# Reviewing a minibinder against a DinB-like protein

The binder covered a mostly helical surface of a DinB-like domain-containing protein from a Gemmatimonadota bacterium, where a hydrophobic strip ran between charged side chains. All structures and binding effects here were computed, and none has been checked by experiment.

Target sequence: MADNPFAGLPHRPSHIAEWEDLLVRYELGPRAVRHAVEEVEGDESAAASGSWRVADHLAHLAEREAEAGAWLQALQQGQELKPWAAAEAHRGASRTEPTSDLERYTVHRNRNFARVQRRGVDVWEWESSHALFGAVTAFQLLSYQVRHDGRHLARIREIRRADARPC

Starting binder, a three-helix design of 68 residues: MSDDEVAESLVRLFLRRITFASPDDFTRRAARFVRWFFGDDSGSGSRSGRAARSFARFLRRARRRHFR

The predicted pose of the binder on its target:
Amino acid sequence: MADNPFAGLPHRPSHIAEWEDLLVRYELGPRAVRHAVEEVEGDESAAASGSWRVADHLAHLAEREAEAGAWLQALQQGQELKPWAAAEAHRGASRTEPTSDLERYTVHRNRNFARVQRRGVDVWEWESSHALFGAVTAFQLLSYQVRHDGRHLARIREIRRADARPC
Amino acid sequence: MSDDEVAESLVRLFLRRITFASPDDFTRRAARFVRWFFGDDSGSGSRSGRAARSFARFLRRARRRHFR
Repeated sequence: MADNPFAGLPHRPSHIAEWEDLLVRYELGPRAVRHAVEEVEGDESAAASGSWRVADHLAHLAEREAEAGAWLQALQQGQELKPWAAAEAHRGASRTEPTSDLERYTVHRNRNFARVQRRGVDVWEWESSHALFGAVTAFQLLSYQVRHDGRHLARIREIRRADARPC
Repeated sequence: MSDDEVAESLVRLFLRRITFASPDDFTRRAARFVRWFFGDDSGSGSRSGRAARSFARFLRRARRRHFR
């Protein structure tokens, strides 16, 4: 259960409103992330040893979105899905400047969104298989990415709140 | 870009993607989007809270125009 990140996600929207709400969040993820990052008005202090910094989250978002792009292509073509990397593997991918990873995430997200937006509700039929997870649909992948944005947004905001409270 | 310019831009994009069945549908879905976008602390005096209030103001105008 914990080993399949898509377990429990609906295979398809039950109503067009679910699709619309998902798509607007998917499209606006980069703006939400930029807003969360830019809300910091002082120095970002070092996080506790071993914890993720804002830069780690941005690198991870960029890498995960690139993986999602490869999966969207495979889902559209009915091809078997490649492995889904562990989050820790992305941590060392951080660039010197966090804005460069934010730009990579944004470019990947915009490309992926354009693919989805171009096909509209036809995307609901995109499905393929993964060696470990079994059947995965495009709606499950997109739902995962929006929830994923939300999780990392929350962590970025927590880091910023800690930085804003001197001890 | 000013908080009002950001808010107005976001309202335009949000409305571009969403078809609302009723005023209650609009209110519910807009509120969920705001919480997602700005975070749970968006009602505070922070910059995020100010932007969320500006966004809500533009959405209320749009709601009145759409359902009148």

Each variant was built on the baseline, the best design up to that point. Substituted residues belong to the binder, and the partners they contact belong to the target.

## The strip around target Leu28

The first variant changed valine 6 to threonine, leucine 10 to valine and leucine 13 to valine. Val6 had no stable partner, Leu10 grazed Leu28 and Arg31, and Leu13 packed against both. The combination was predicted to enhance affinity and became the baseline. Both new valines packed on Leu28, and Val13 also reached Glu27. Shorter side chains may have let the first helix sit more snugly.

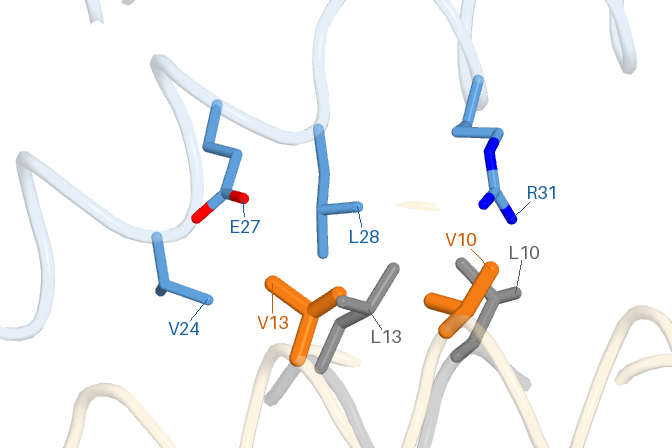
Leucine 13 to valine and leucine 10 to valine near target Glu27, Leu28 and Arg31, with old side chains gray, new ones orange and target residues blue. In every panel, a dashed line is a polar contact in that particular model; the description keeps to bonds found in a majority of the models.

Next came tryptophan 36 to phenylalanine, aspartate 41 to glutamate and leucine 59 to isoleucine. Only Trp36 had steady contacts, with Arg25, Leu28, Gly29 and Ala32. The modeled effect on binding was favorable, and all three were carried forward. Phe36 lay against Arg25 and Asp149, Glu41 formed a salt bridge with Arg161, and binder Phe37 gained Leu28. Either the smaller ring or the longer acid could have helped.

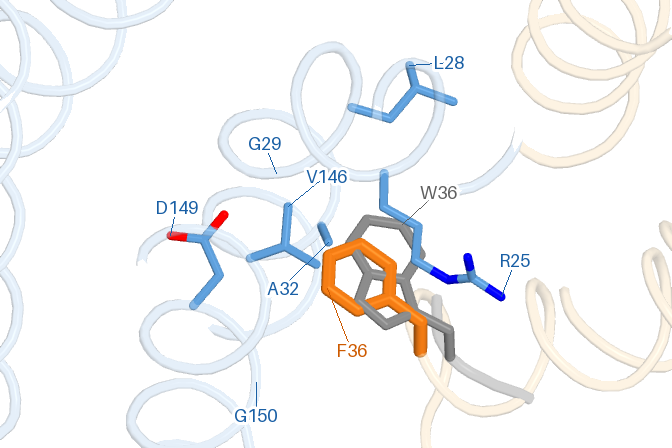
Tryptophan 36 to phenylalanine beside target Arg25, Leu28 and Asp149.

Another variant combined isoleucine 18 to lysine, phenylalanine 37 to threonine and serine 48 to tyrosine. Ile18 had rested on Glu20 and Asp21, Phe37 had covered Leu28, Arg31, Ala32 and His35, and Ser48 had hydrogen-bonded to His35 and Glu39. In prediction, this binder fell far short of the baseline. It could not be placed reliably on the target, so its contacts were unknown. Losing the broad Phe37 ring was one plausible cause.

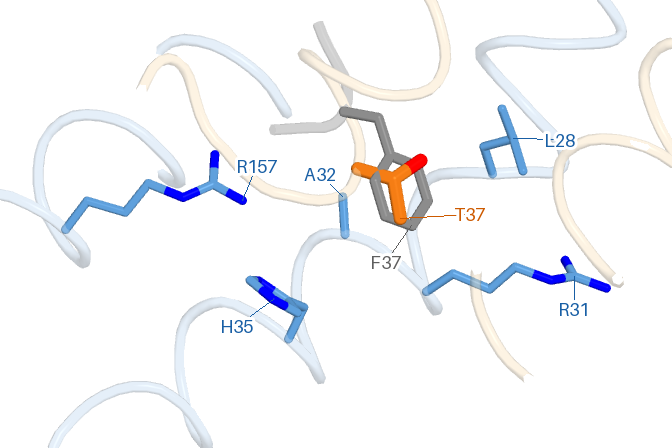
Phenylalanine 37 to threonine, with target Leu28, Arg31, Ala32 and His35.

Serine 9 to leucine accompanied phenylalanine 36 to tyrosine and phenylalanine 37 to tyrosine. Ser9 had brushed Arg31, while the rings had occupied the sites by Arg25 and Leu28. With these in the sequence, affinity was expected to be lower. Leu9 packed on Arg31, and the tyrosines hydrogen-bonded to target backbone, Tyr36 at Val146 and Tyr37 at Arg31 and Ala32. Those bonds may not have repaid the cost of stripping water from the hydroxyls.

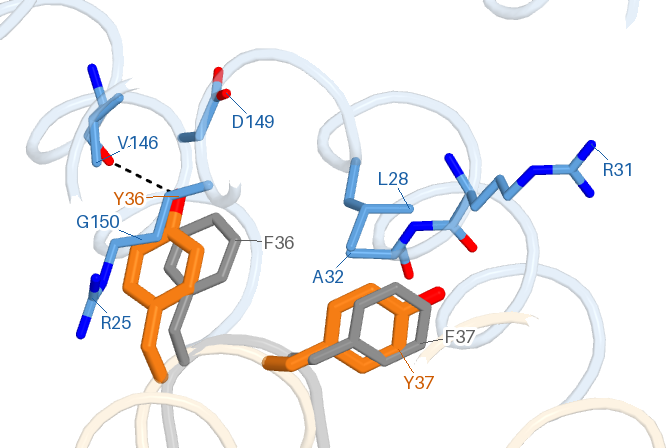
Phenylalanine 37 to tyrosine and phenylalanine 36 to tyrosine, with target Arg25, Arg31, Ala32 and Val146.

Valine 13 to isoleucine, phenylalanine 36 to leucine and alanine 51 to glutamate altered residues that had touched Leu28, the Arg25 and Asp149 pair, and, faintly, His35, respectively. Against the baseline, the variant ranked far lower for predicted binding. Ile13 added Glu27, Leu36 retained only Arg25, and Glu51 hydrogen-bonded to His35. These modest shifts did not explain so large a drop.

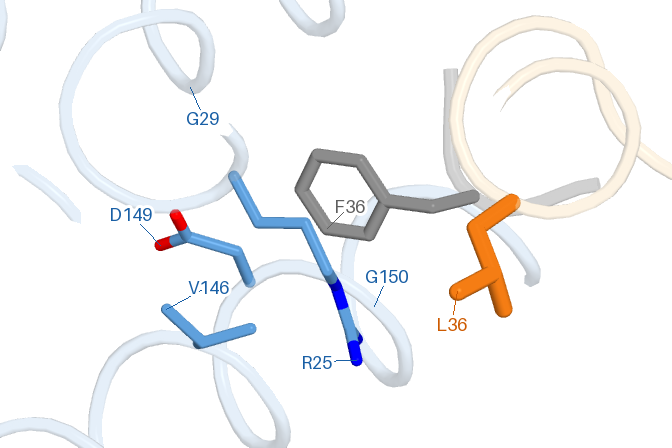
Phenylalanine 36 to leucine near target Arg25 and Asp149.

Isoleucine 18 to tyrosine was tested with phenylalanine 33 to methionine and phenylalanine 37 to serine. Ile18 had contacted Glu20 and Asp21, Phe33 had covered Val24, Arg25 and Leu28, and Phe37 had spanned Leu28 to His35. The set was computed to reduce affinity sharply. Tyr18 gained a hydrogen bond to Asp21 and Met33 kept the same partners, but Ser37 retained only its backbone hydrogen bond to Arg157. The vanished packing at 37 was the likeliest cause.

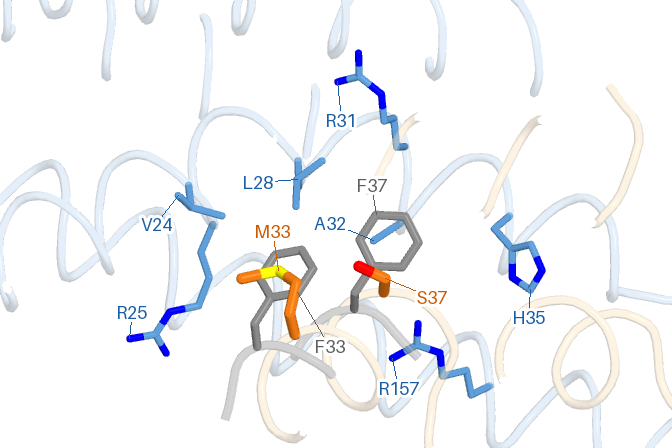
Phenylalanine 37 to serine and phenylalanine 33 to methionine, with target Val24, Leu28, Arg31 and His35.

## Target His35 and Val24

One variant joined serine 9 to lysine, phenylalanine 38 to serine, serine 48 to tryptophan and alanine 51 to leucine. Ser9 had skimmed Arg31, the other three had touched His35, and Ser48 had also bonded to Glu39. The predicted effect was strongly unfavorable. Trp48 and Leu51 packed on His35, but Ser38 lost it and Lys9 sat near the like-charged Arg31. Repulsion and the missing ring may both have contributed.

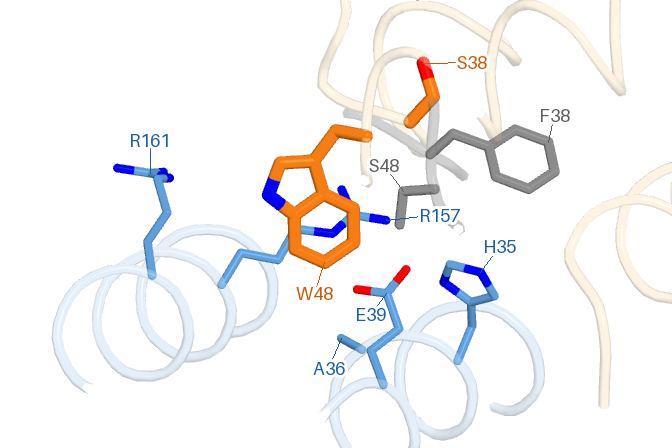
Serine 48 to tryptophan and phenylalanine 38 to serine around target His35, Glu39 and Arg157.

The next substitutions were glutamate 8 to arginine, isoleucine 18 to serine, phenylalanine 33 to valine and histidine 66 to leucine. Only Ile18, on Glu20 and Asp21, and Phe33, on Val24, Arg25 and Leu28, had held steady contacts. This binder was predicted to outperform the baseline and replaced it. Ser18 and Val33 made only glancing contact, but binder Val13 gained Val24, binder Arg32 paired with Asp21, and binder Phe36 spread over more of the target. Removing bulk may have let these neighbors settle closer.

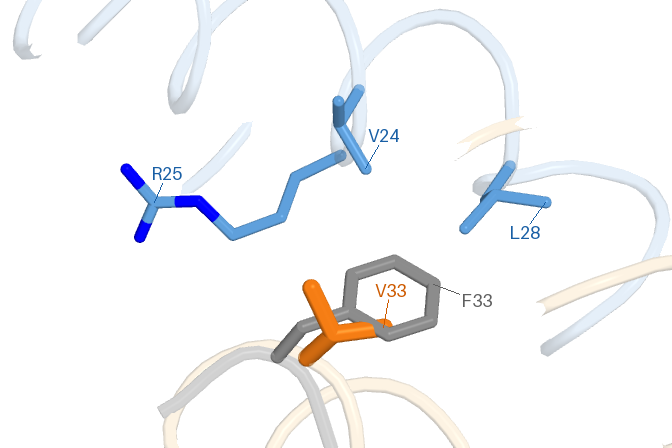
Phenylalanine 33 to valine beside target Val24, Arg25 and Leu28.

## Target Arg25 and its surroundings

Valine 10 to alanine came with phenylalanine 14 to tryptophan and phenylalanine 36 to aspartate. Val10 had grazed Leu28 and Phe14 had grazed Val24, whereas Phe36 now packed on Arg25, Leu28, Gly29, Asp149 and Leu153. Once these were in place, expected affinity was much lower. Trp14 gained a hydrogen bond to Asp21, and Asp36 formed a salt bridge with Arg25 but lost the other partners. A charge pair apparently could not replace coverage of this partly hydrophobic site.

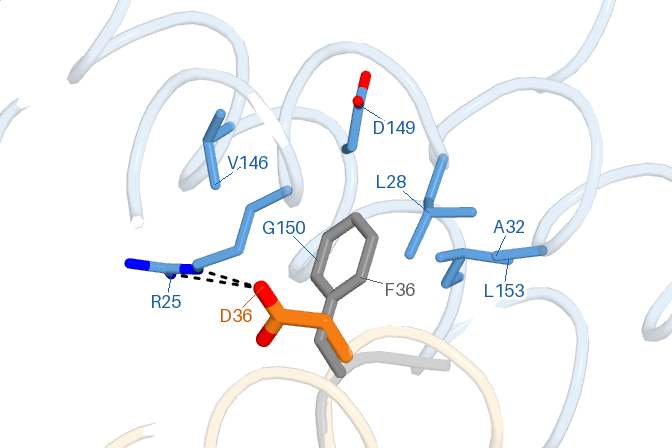
Phenylalanine 36 to aspartate among target Arg25, Leu28, Asp149 and Leu153.

Arginine 16 to threonine, arginine 29 to isoleucine and phenylalanine 37 to tyrosine followed. Arg16 had formed a salt bridge with Glu27, Arg29 had done so with Glu20 and Asp21, and Phe37 had lain between Leu28 and His35. The variant ranked far below the baseline for modeled binding. Tyr37 kept its packing partners, but Thr16 lost contact and Ile29 merely rested on Asp21. The lost salt bridges probably mattered, although the tyrosine may have shared the blame.

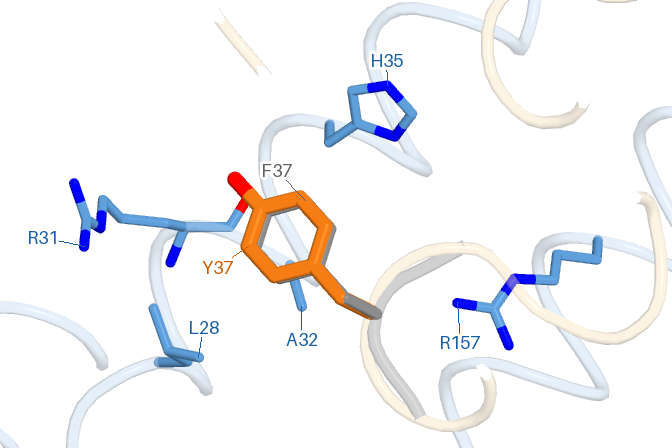
Phenylalanine 37 to tyrosine, with target Leu28, Arg31, Ala32 and His35.

Phenylalanine 36 to leucine returned, now with glutamate 41 to lysine and serine 48 to proline. Phe36 had filled the site by Arg25, Glu41 had sat near the like-charged Glu39, and the Ser48 backbone had bonded to Glu39. The set was predicted to be roughly affinity-neutral and was not kept. Leu36 packed on Arg25, Leu28 and Ala32, while Lys41 and Pro48 had no stable partners. Leucine thus seemed tolerable in this background, unless relieved repulsion masked a loss.

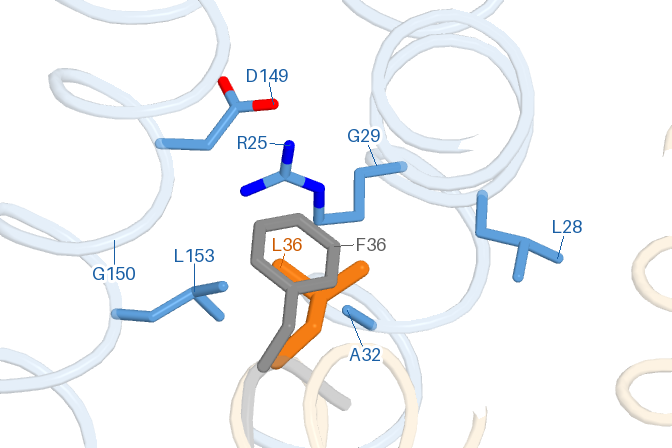
Phenylalanine 36 to leucine, with target Arg25, Leu28 and Ala32.

Serine 9 to alanine, arginine 17 to glutamine, serine 18 to methionine and phenylalanine 36 to arginine were made together. Ser9 had bonded to Arg31, and Arg17 had paired with Glu27 while packing on Val24 and Phe113. Ser18 had brushed Glu20 and Val24, and Phe36 had lain against Arg25 and its neighbors. The computed effect was highly unfavorable. Although Ala9 and Met18 packed on the target, Gln17 lost Phe113 and held Glu27 by only a hydrogen bond, and Arg36 faced Arg25. Weaker attraction and new repulsion offered a likely explanation.

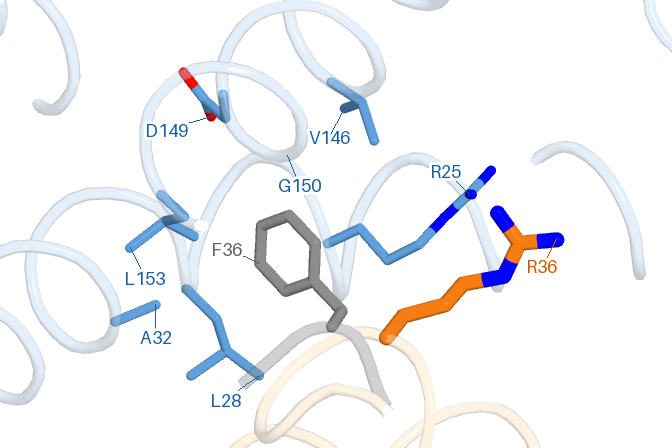
Phenylalanine 36 to arginine near target Arg25, Leu28 and Asp149.

## The acidic ends of the target surface

Another set comprised arginine 16 to asparagine, serine 18 to asparagine, arginine 29 to leucine and glutamate 41 to arginine. The arginines had paired with Glu27, Glu20 and Asp21, Ser18 had made light contact, and Glu41 had neighbored Glu39. This binder was predicted to underperform the baseline by a wide margin. Asn16 and Arg41 found no steady partner, Leu29 only packed on Asp21, and binder Arg17 also lost its salt bridge. Leaving the target's acids unpaired again seemed costly.

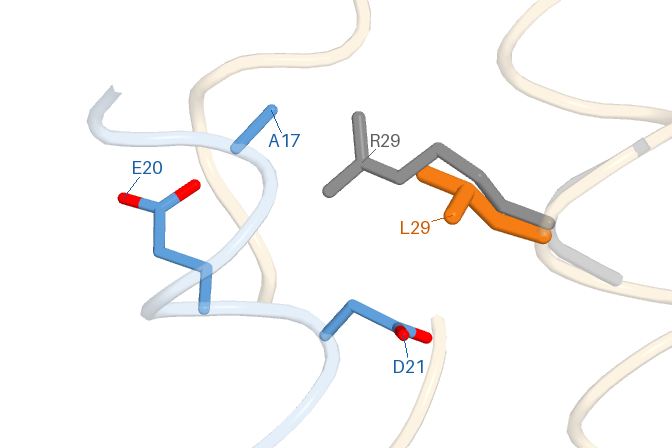
Arginine 29 to leucine, with target Ala17, Glu20 and Asp21.

Serine 42 to alanine, serine 46 to threonine and arginine 47 to proline lay in a binder loop and the start of the third helix. Ser42 had no stable contact, Ser46 had grazed Glu39, and Arg47 had packed on it. With these substitutions, expected affinity was essentially unchanged, and the baseline stood. Pro47 still packed on Glu39, suggesting that this edge did not need a positive charge.

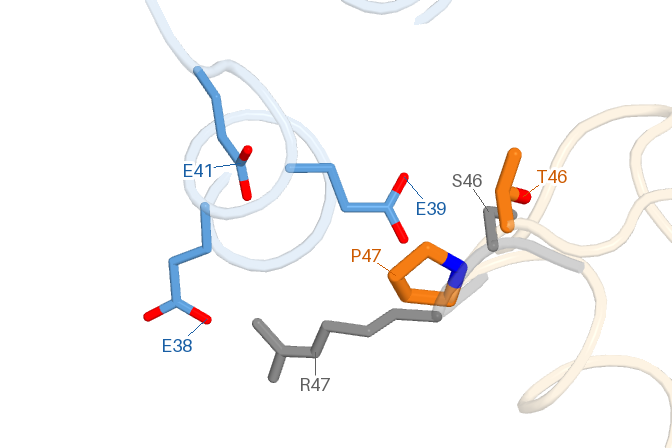
Arginine 47 to proline and serine 46 to threonine near target Glu38 and Glu39.

## Across the target's central helix

Threonine 19 to serine was combined with phenylalanine 36 to histidine and phenylalanine 38 to tryptophan. Thr19 had bonded to Glu20 through side chain and backbone, Phe36 had occupied the Arg25 site, and Phe38 had rested on His35. The variant ranked about level with the baseline for predicted binding and was set aside. Ser19 kept the backbone bond, His36 packed on Arg25 and Val146, and Trp38 skimmed His35 and Arg157. These similar side chains apparently served adequately.

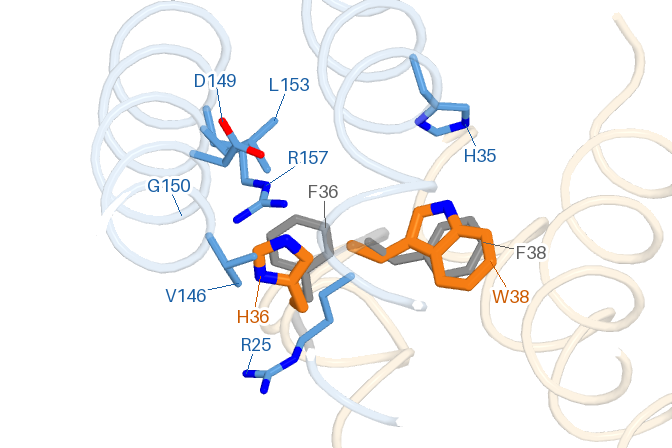
Phenylalanine 36 to histidine and phenylalanine 38 to tryptophan, with target Arg25, His35, Val146 and Arg157.

Valine 13 to tryptophan came with arginine 17 to aspartate and serine 18 to arginine. Val13 had nestled against Val24, Glu27 and Leu28, Arg17 had paired with Glu27, and Ser18 had lightly touched Glu20 and Val24. The combination was predicted to reduce affinity greatly. No dependable binding arrangement emerged, so crowding at 13 and repulsion between Asp17 and target Glu27 remained conjectures.

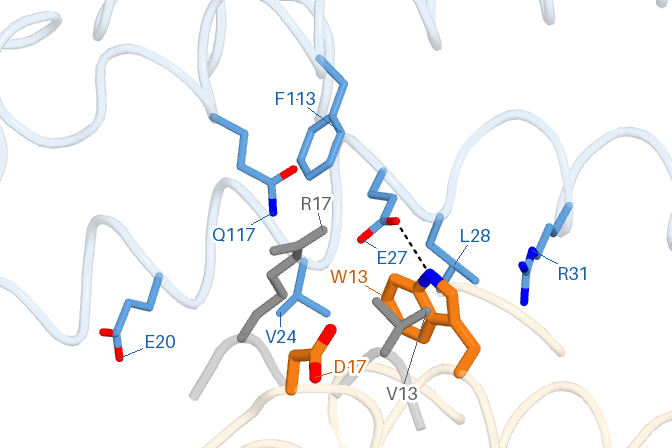
Valine 13 to tryptophan and arginine 17 to aspartate, with target Val24, Glu27, Leu28 and Phe113.

## The interface as a whole

The best design came from the eighth variant and included the substitutions of the first two. It ranked far above the start for predicted binding, with a confidently modeled interface.

Final sequence: MSDDETARSVVRVFLRRSTFASPDDFTRRAARVVRFFFGDESGSGSRSGRAARSFARFIRRARRRLFR

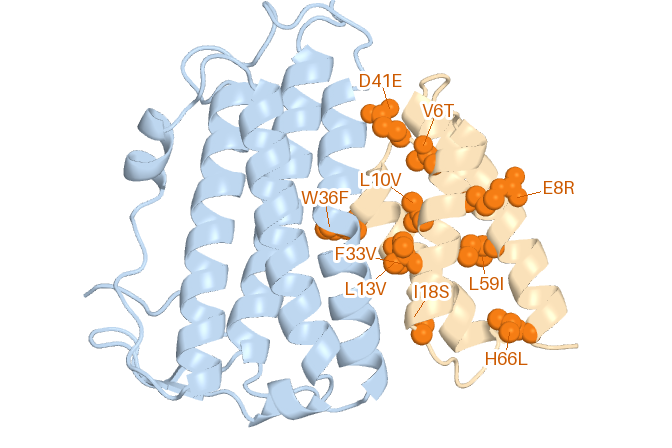
The final complex, with the target pale blue, the binder pale orange and side chains that differ from the start as orange spheres.

Because substitutions always came in groups, every positional preference was an inference. The predictions favored a hydrophobic core over target Leu28, built from binder Phe37, a compact Val13 and an uncharged residue at 36. Phenylalanine suited 36, with leucine and histidine tolerated in some combinations. They also favored binder arginines at 16 and 17 facing Glu27, and at 29 and 32 facing the Glu20 and Asp21 patch. Small residues at binder positions 18 and 33 and an aromatic at 38 fit this arrangement, while the region from 41 to 48 accepted several substitutions.

The predictions argued against replacing binder Phe37, even with tyrosine, putting either charge at 36, removing the arginines at 16, 17 or 29, or placing large aromatics at 13 or 48. New hydrogen bonds did not appear to compensate for lost packing or salt bridges.